# Tuning an antibody against small, acid-soluble spore protein I

The target is small, acid-soluble spore protein I from Cohnella.

Target sequence: MELDLRQAINQRVQGKSTDELTEIVESSIGNEEMALPGLGVLFELIWKDSTAAARKKMVETLHKQLSVH

Starting antibody Fv, numbered sequentially along each chain: VH: QVQLQESGPGLVKPSQTLSLTCSFSGFSGSISRIVAGWIRQPSGKGLEWLAHIGPFNRKEYNPSLKSRLTISKDTSKNQVSLKITSVTAADTAVYFCARLNNLLDVYDSWGQGTLVTVSS VL: DIQMTQSTSSLSASVGDRVTITCRASQSVSPFLNWYQQKPGKAVKLLIYWTSSLHSGVPSRFSGSGSGTDYTLTISSLQQEDFATYFCQQSYSTPFTFGQGTKLEIK

Predicted starting complex, target first:
């Protein structure tokens, strides 16, 4: 059986409360490299269901972070 | 890279409270984002998950033991603690602390374990 | 709670042998089945996560497979340092549960 990262991450987080999801994201920040692909899948999920305004805000936040550092 | 070290009393009498501490080292910064847990192993038996504590002091306990467990985190000391009240001989075990990779739900760093014996 | 069963509690083998350790779950946990190595007085080590993914730094002689309720850990050519106790663990749902362990002993 071939592991599908998107499928596995979706299955891992399905049914989680907002508080549980916040903890998953927070605990993955600055973690070892093995968490990064999973964070990417979570970001993709957020992006797909976000409004144009929310997407713009996320990109503005990213841009600001890169300009300061 | 991250290192965990358990500290416990060794011997505890029945009905008393067992207190354990896990110290984190080998990295810069605070354990504020880390999810840590306690897992125990009675002699010759399997491992049993007890509790987790994570960011924002979010706690989760094994339902079968929840009424007797208290987990806490002291970010100023980089320590996680577990208390087990009203201990019996069934609580005799090696106690491990471990870091949970919460995205993958795997324990990717463990301490060496500390033996606690409950005996009169 | 999901029960994890390792039907073999002890297994004897020689250096160079191919060894297979099995684990059965009381319900499907696919793909959330992990393997750990335990030696006395030492930190437990993660070997395999999510059925078959090798943890960083784990030798390639270790492999995992399975689906649904049935899983295996394979060591393709046993080394002296591989004599230890091996535990499976499901991370499909809390409470996370472990098998009883399989102790791999020198023959």
């Amino acid at each position: 059986m071939e592991l599908d990262l998107r499928q596995a991450i979706n299955q891992r987080v399905q049914g989680k409360s907002t508080d549980e999801l916040t903890e998953i994201v927070e605990s993955s920040i600055g973690n070892e490299e093995m968490a990064l692909p999973g964070l990417g899948v979570l970001f993709e999920l957020i992006w797909k269901d976000s409004t144009a305004a929310a997407r713009k805000k996320m990109v503005e936040t990213l841009h600001k972070q890169l300009s300061v550092h | 890279q991250v290192q965990l070290q358990e500290s416990g009393p060794g011997l505890v009498k029945p009905s008393q409270t067992l207190s354990l501490t896990c110290s984190f080292s080998g990295f810069s910064g605070s354990i504020s984002r880390i999810v840590a847990g306690w897992i125990r192993q009675p002699s010759g038996k399997g491992l049993e998950w007890l509790a987790h504590i994570g960011p924002f002091n979010r706690k989760e306990y094994n339902p079968s033991l929840k009424s007797r467990l208290t987990i806490s985190k002291d970010t100023s000391k980089n320590q996680v603690s577990l208390k087990i009240t009203s201990v019996t001989a069934a609580d005799t075990a090696v106690y491990f602390c471990a870091r949970l990779n919460n995205l993958l739900d795997v324990y990717d760093s463990w301490g060496q374990g500390t033996l606690v014996t409950v005996s009169s | 709670d999901i029960q994890m069963t390792q039907s073999t509690s002890s297994l004897s083998a020689s250096v160079g042998d191919r060894v297979t350790i099995t684990c059965r779950a009381s319900q499907s946990v696919s793909p959330f089945l992990n393997w750990y190595q335990q030696k006395p007085g030492k930190a437990v080590k993660l070997l395999i996560y999510w059925t078959s993914s090798l943890h960083s730094g784990v030798p390639s002689r270790f492999s995992g497979s399975g689906s649904g309720t049935d899983y295996t850990l394979t060591i393709s050519s046993l080394q002296q340092e591989d004599f230890a106790t091996y535990f499976c663990q499901q991370s499909y749902s809390t409470p996370f549960t472990f098998g009883q362990g399989t102790k791999l002993e020198i023959k």

All structures and binding outcomes here are computational predictions, and none has been measured.

## The first two VH loops and the VL edge

If I had to sum up the prediction for VH R33→G in a word, it'd be worse. In the starting design, this CDR-H1 arginine lies against target E26 and I29 and forms a salt bridge with E26. Glycine has no side chain to do either job, which may explain the drop, though the variant yields no reliable bound structure to inspect.

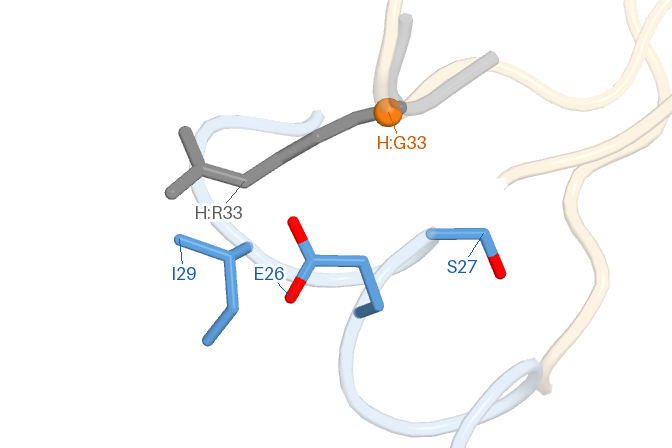
VH R33→G beside target E26, S27 and I29, with the old side chain in gray, the new one in orange and target residues in blue. The close-ups each come from a single predicted structure, whose polar contacts are dashed; the discussion ignores those that don't recur across predictions.

The next variant pairs VH F56→L with VL S30→T, and its predicted hold is about the same as the starting design's. The CDR-H2 phenylalanine rests on target T22 and E26, whereas leucine finds no consistent partner. In CDR-L1, serine and threonine both just graze target Q11. The contacts don't explain why losing the ring costs so little.

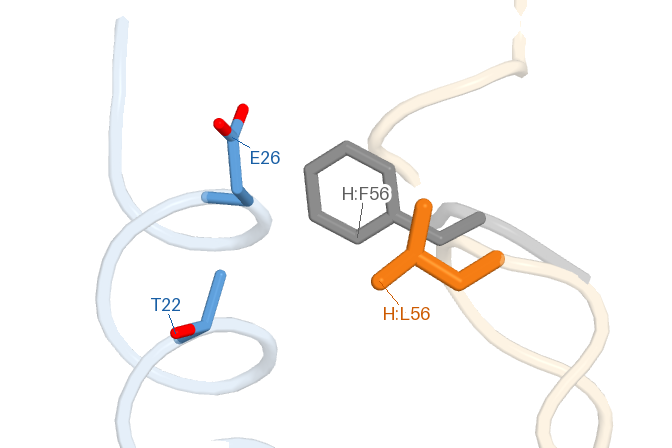
VH F56→L with target T22 and E26.

Our model suggests that VL S30→L has little effect on recognition of the target. Leucine, like serine, only brushes target Q11, so this position seems too peripheral to matter much. A hydrogen bond appears elsewhere, between VH N102 and target S27, but the starting sequence remains the best design so far.

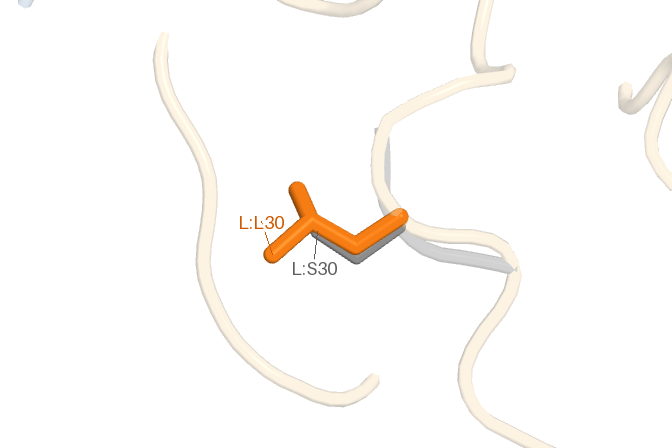
VL S30→L, with no target residue near enough to be drawn.

## CDR-H3 and its neighboring loops

After VH D105→E and VH D108→K, both in CDR-H3, the modelled interface is plausibly as stable as before. Glutamate keeps the negative charge, along with the contact and salt bridge to target R12. Lysine lies against target M34, where the aspartate it replaces only skims target E32. VH L104 also gains a backbone hydrogen bond to target R12, yet these shifts bring no net benefit.

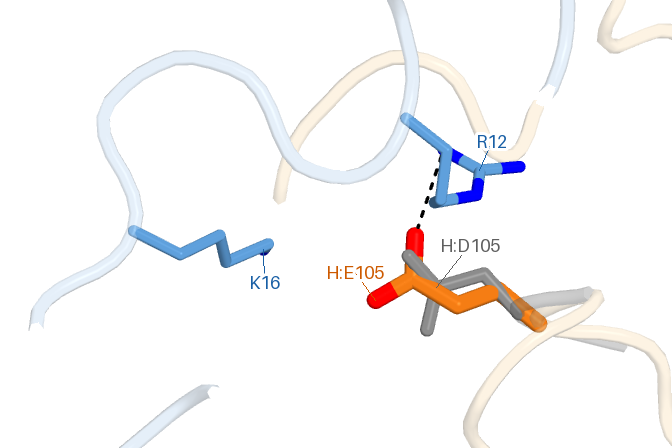
VH D105→E with target R12 and K16.

The predicted outcome of VH N102→V for engagement of the target is a loss. The asparagine sits against target I24, while the valine variant cannot be placed on the target with confidence. A branched, nonpolar side chain may fit this part of CDR-H3 poorly.

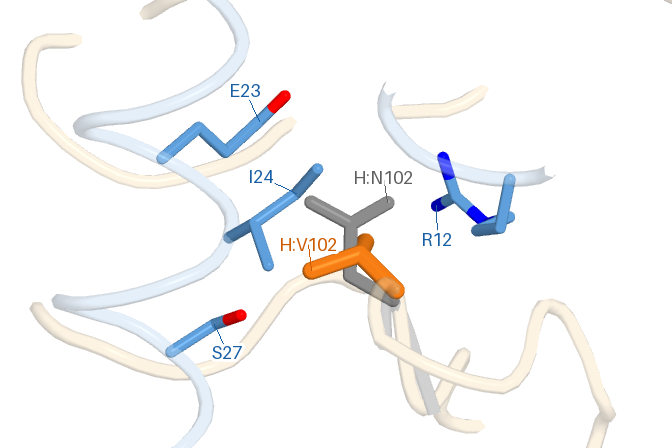
VH N102→V among target R12, E23, I24 and S27.

In a word, the prediction for VH N101→R is neutral. This CDR-H3 asparagine hardly reaches target M34, whereas arginine extends to target E32 and forms a salt bridge. The attraction may be offset by the cost of ordering a long side chain and pulling water away from two charges.

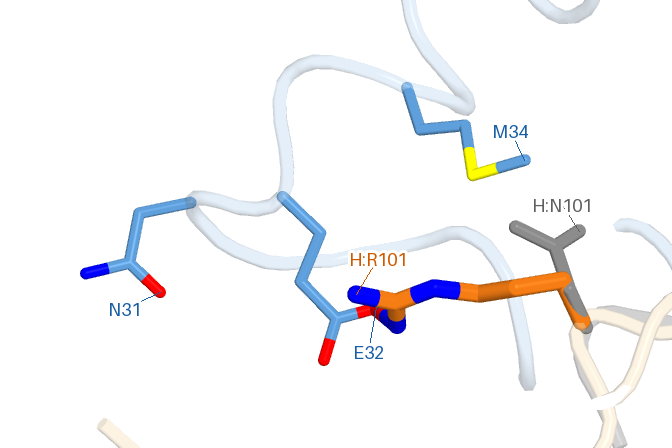
VH N101→R with target N31, E32 and M34.

Back in CDR-H1, the change is VH R33→I, and the predicted hold on the target is looser. As with glycine, no dependable bound structure emerges. Isoleucine could in principle offer a nonpolar surface to target I29, but it cannot replace the salt bridge to target E26. Together, the two substitutions suggest that arginine's charge or reach matters here.

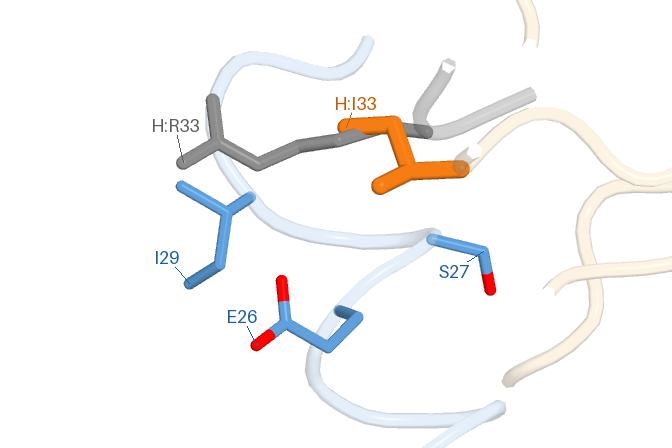
VH R33→I with target E26, S27 and I29.

Our model suggests that VH R99→K with VH N102→H greatly enhances recognition compared with the starting design. At the base of CDR-H3, lysine trades arginine's salt bridge to target E32 for a hydrogen bond to target N31. Histidine keeps asparagine's contact with target I24, adds one with target E23 and makes a backbone hydrogen bond to target R12.

A flat, polar ring may suit this mix of acidic and nonpolar neighbors in a way valine does not, but neither substitution is tested alone, so the credit belongs to the pair. Both carry forward in the best design so far.

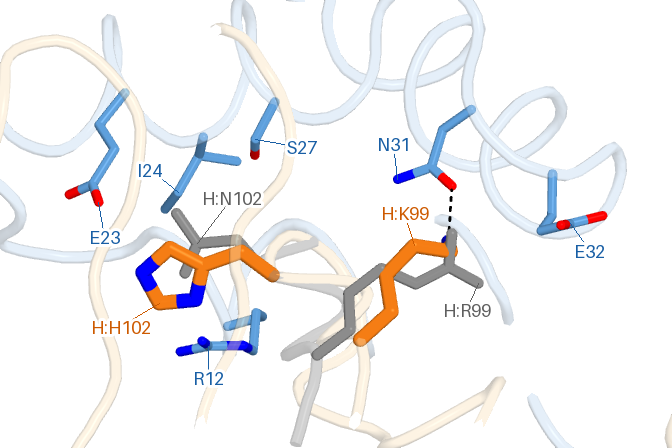
VH R99→K and VH N102→H with target R12, E23, I24, S27, N31 and E32.

With VH D105→Y added to that design, the modelled interface is plausibly less stable. Tyrosine still touches target R12 but gives up the salt bridge, and a backbone hydrogen bond between VH L103 and that arginine also disappears. The bulky ring may disturb the loop's fit while supplying no polar bond in return.

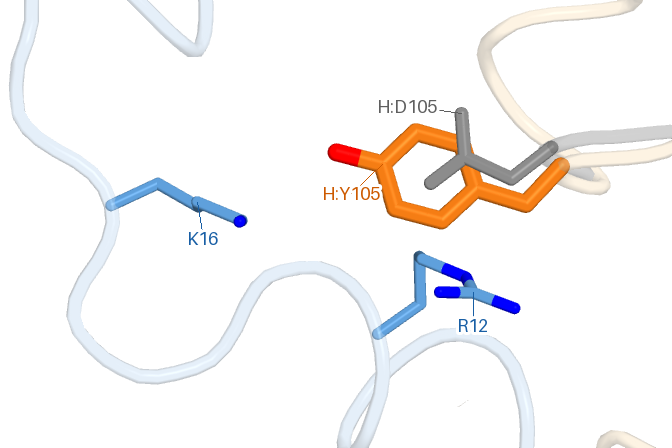
VH D105→Y with target R12 and K16.

## Around target E23, E32 and M34

For VH G54→H together with VH S109→R, the predicted outcome is essentially no change in engagement. In CDR-H2, histidine stays as marginal to target E23 as glycine is. In CDR-H3, arginine turns serine's glancing contact with target E32 into a salt bridge. Meanwhile, VH P55 and H102 stop packing against target E23, and VH L103 loses its backbone bond to target R12, so gains and losses may cancel.

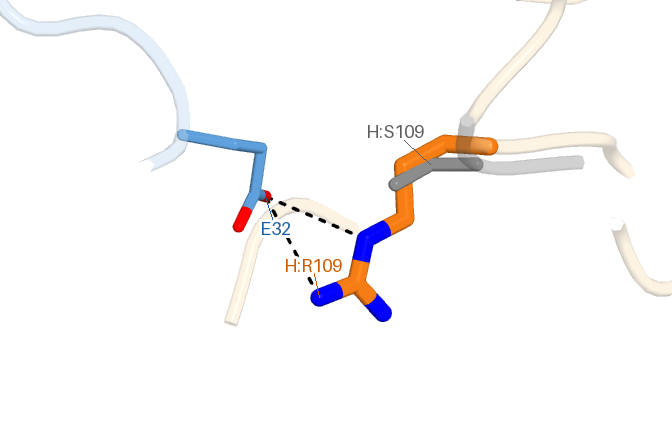
VH S109→R with target E32.

My one-word summary of the prediction for VH V106→I is worse. This CDR-H3 valine scarcely meets target M34, and isoleucine, one carbon larger, settles against it. The added contact doesn't explain the decline, but it shows that touching more of the target need not help.

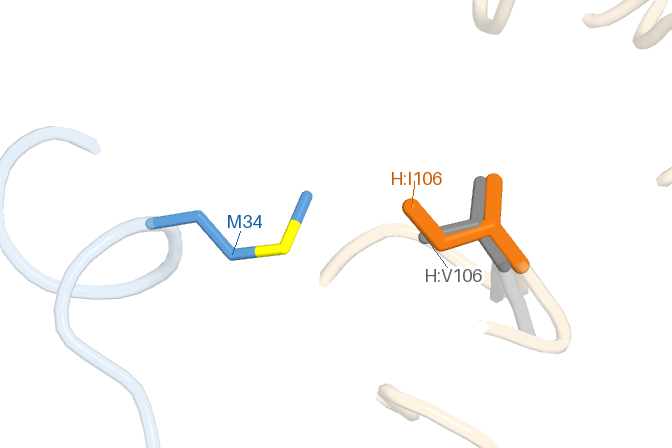
VH V106→I with target M34.

The next change is VH D108→T, and the predicted hold is tighter. In the best design so far, the aspartate lies against target M34. Threonine keeps that contact and also meets target E32, forming a hydrogen bond with it, while VH N101 gains its own hydrogen bond to the same glutamate.

Removing a negative charge near target E32 probably helps. Lysine also removes it, though, and brings no gain in the earlier paired variant, so threonine's small size and hydroxyl may matter too. VH T108 carries forward.

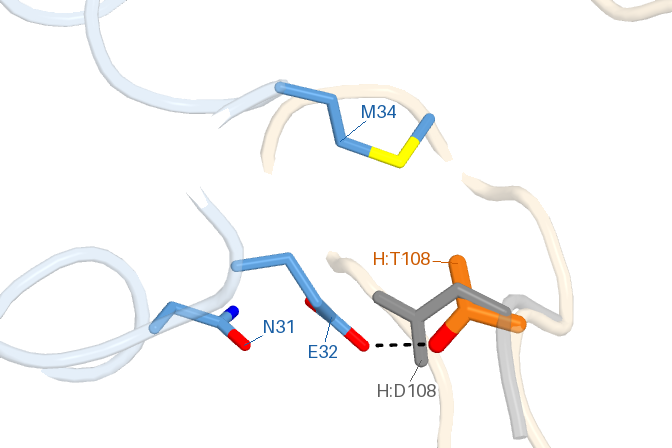
VH D108→T with target N31, E32 and M34.

Our model suggests that VH P55→V leaves recognition about where it is. Both residues fit against target E23, E26 and S27, so this CDR-H2 site seems to accept either compact, nonpolar side chain. Valine adds a backbone hydrogen bond to target E23, and VH L103 picks up target A35, but with no clear benefit the proline stays.

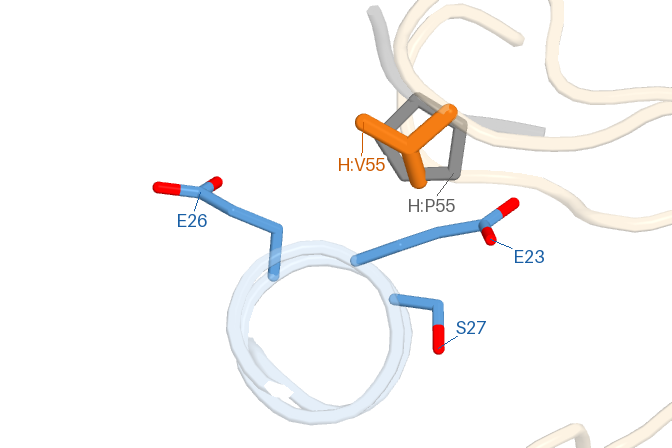
VH P55→V with target E23, E26 and S27.

## The CDR-H3 tip and target R12

After VH L103→D, the modelled interface is plausibly far less stable. Leucine nestles against target I9, I24 and G38, and aspartate loses all three contacts, keeping only the backbone hydrogen bond to target R12. A short, charged side chain is probably a poor match for this hydrophobic patch.

Elsewhere, VH F56 loses touch with target E23, and VH N101 loses its bond to target E32. New contacts from VL W50 to target L5 and R12 do not make up the difference.

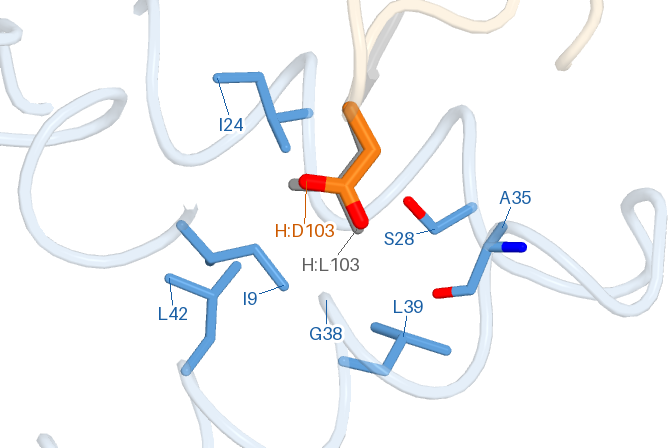
VH L103→D among target I9, I24, S28, A35, G38, L39 and L42.

The predicted outcome of VH D105→N for engagement of the target is an improvement. Aspartate's packing and salt bridge with target R12 give way to a hydrogen bond. VL W50 now rests against that arginine, while VH H102 no longer packs against target E23.

Negative charge is apparently dispensable here. With glutamate tolerated in a paired variant and tyrosine unfavorable, the position seems to suit a modestly sized polar group that can bond to target R12. The asparagine is kept.

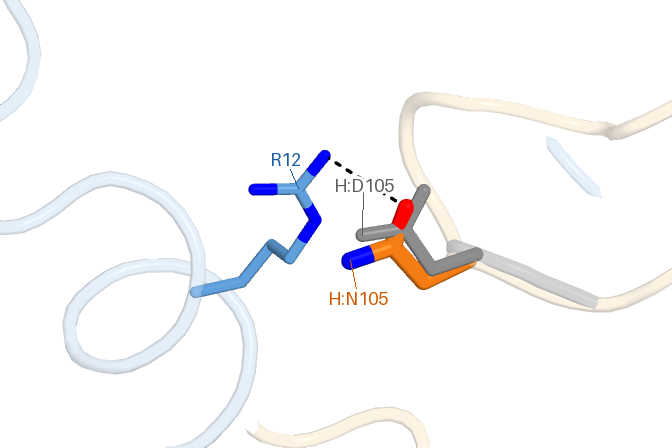
VH D105→N with target R12.

## What this target wants from a binder

The best design overall carries VH R99→K, N102→H, D105→N and D108→T. It is predicted to bind far better than the starting design, and its interface is modelled with confidence.

Final sequence: VH: QVQLQESGPGLVKPSQTLSLTCSFSGFSGSISRIVAGWIRQPSGKGLEWLAHIGPFNRKEYNPSLKSRLTISKDTSKNQVSLKITSVTAADTAVYFCAKLNHLLNVYTSWGQGTLVTVSS VL: DIQMTQSTSSLSASVGDRVTITCRASQSVSPFLNWYQQKPGKAVKLLIYWTSSLHSGVPSRFSGSGSGTDYTLTISSLQQEDFATYFCQQSYSTPFTFGQGTKLEIK

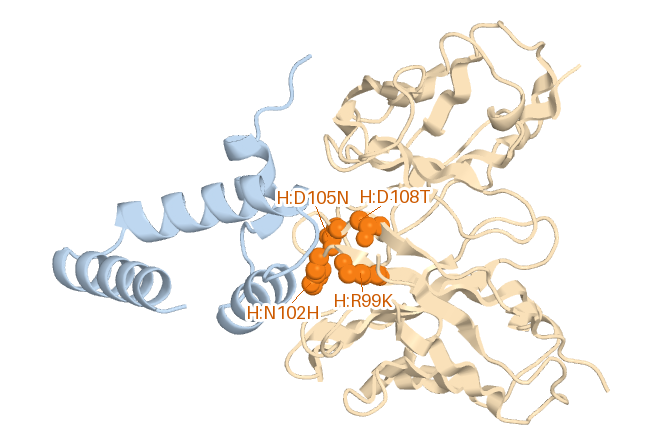
The whole final complex, with the target in pale blue, the binder in pale orange and side chains that differ from the start as orange spheres.

The predictions favor a hydrophobic anchor surrounded by polar contacts. VH L103 is that anchor, covering target I9, I24, G38 and L39. Around it, they favor small, neutral hydrogen-bonding residues: VH N105 for target R12 and VH T108 for target E32. VH K99 and H102 are favored as a pair, with the lysine bonding to target N31 and E32 in the final model and the histidine engaging target R12, E23 and I24.

Outside CDR-H3, the predictions favor keeping the long, positive VH R33 beside target E26. The aromatic VL F32 and W50 flank target R12, although no variant tests them. There appears to be more freedom at VL S30, VH P55 and VH N101.

The predictions argue most strongly against an acid in place of VH L103. They also disfavor glycine or isoleucine at VH 33, valine at VH 102, tyrosine at VH 105 and isoleucine at VH 106. An extra salt bridge is not enough reason to keep a substitution, since neither variant that adds an arginine beside target E32 improves predicted binding.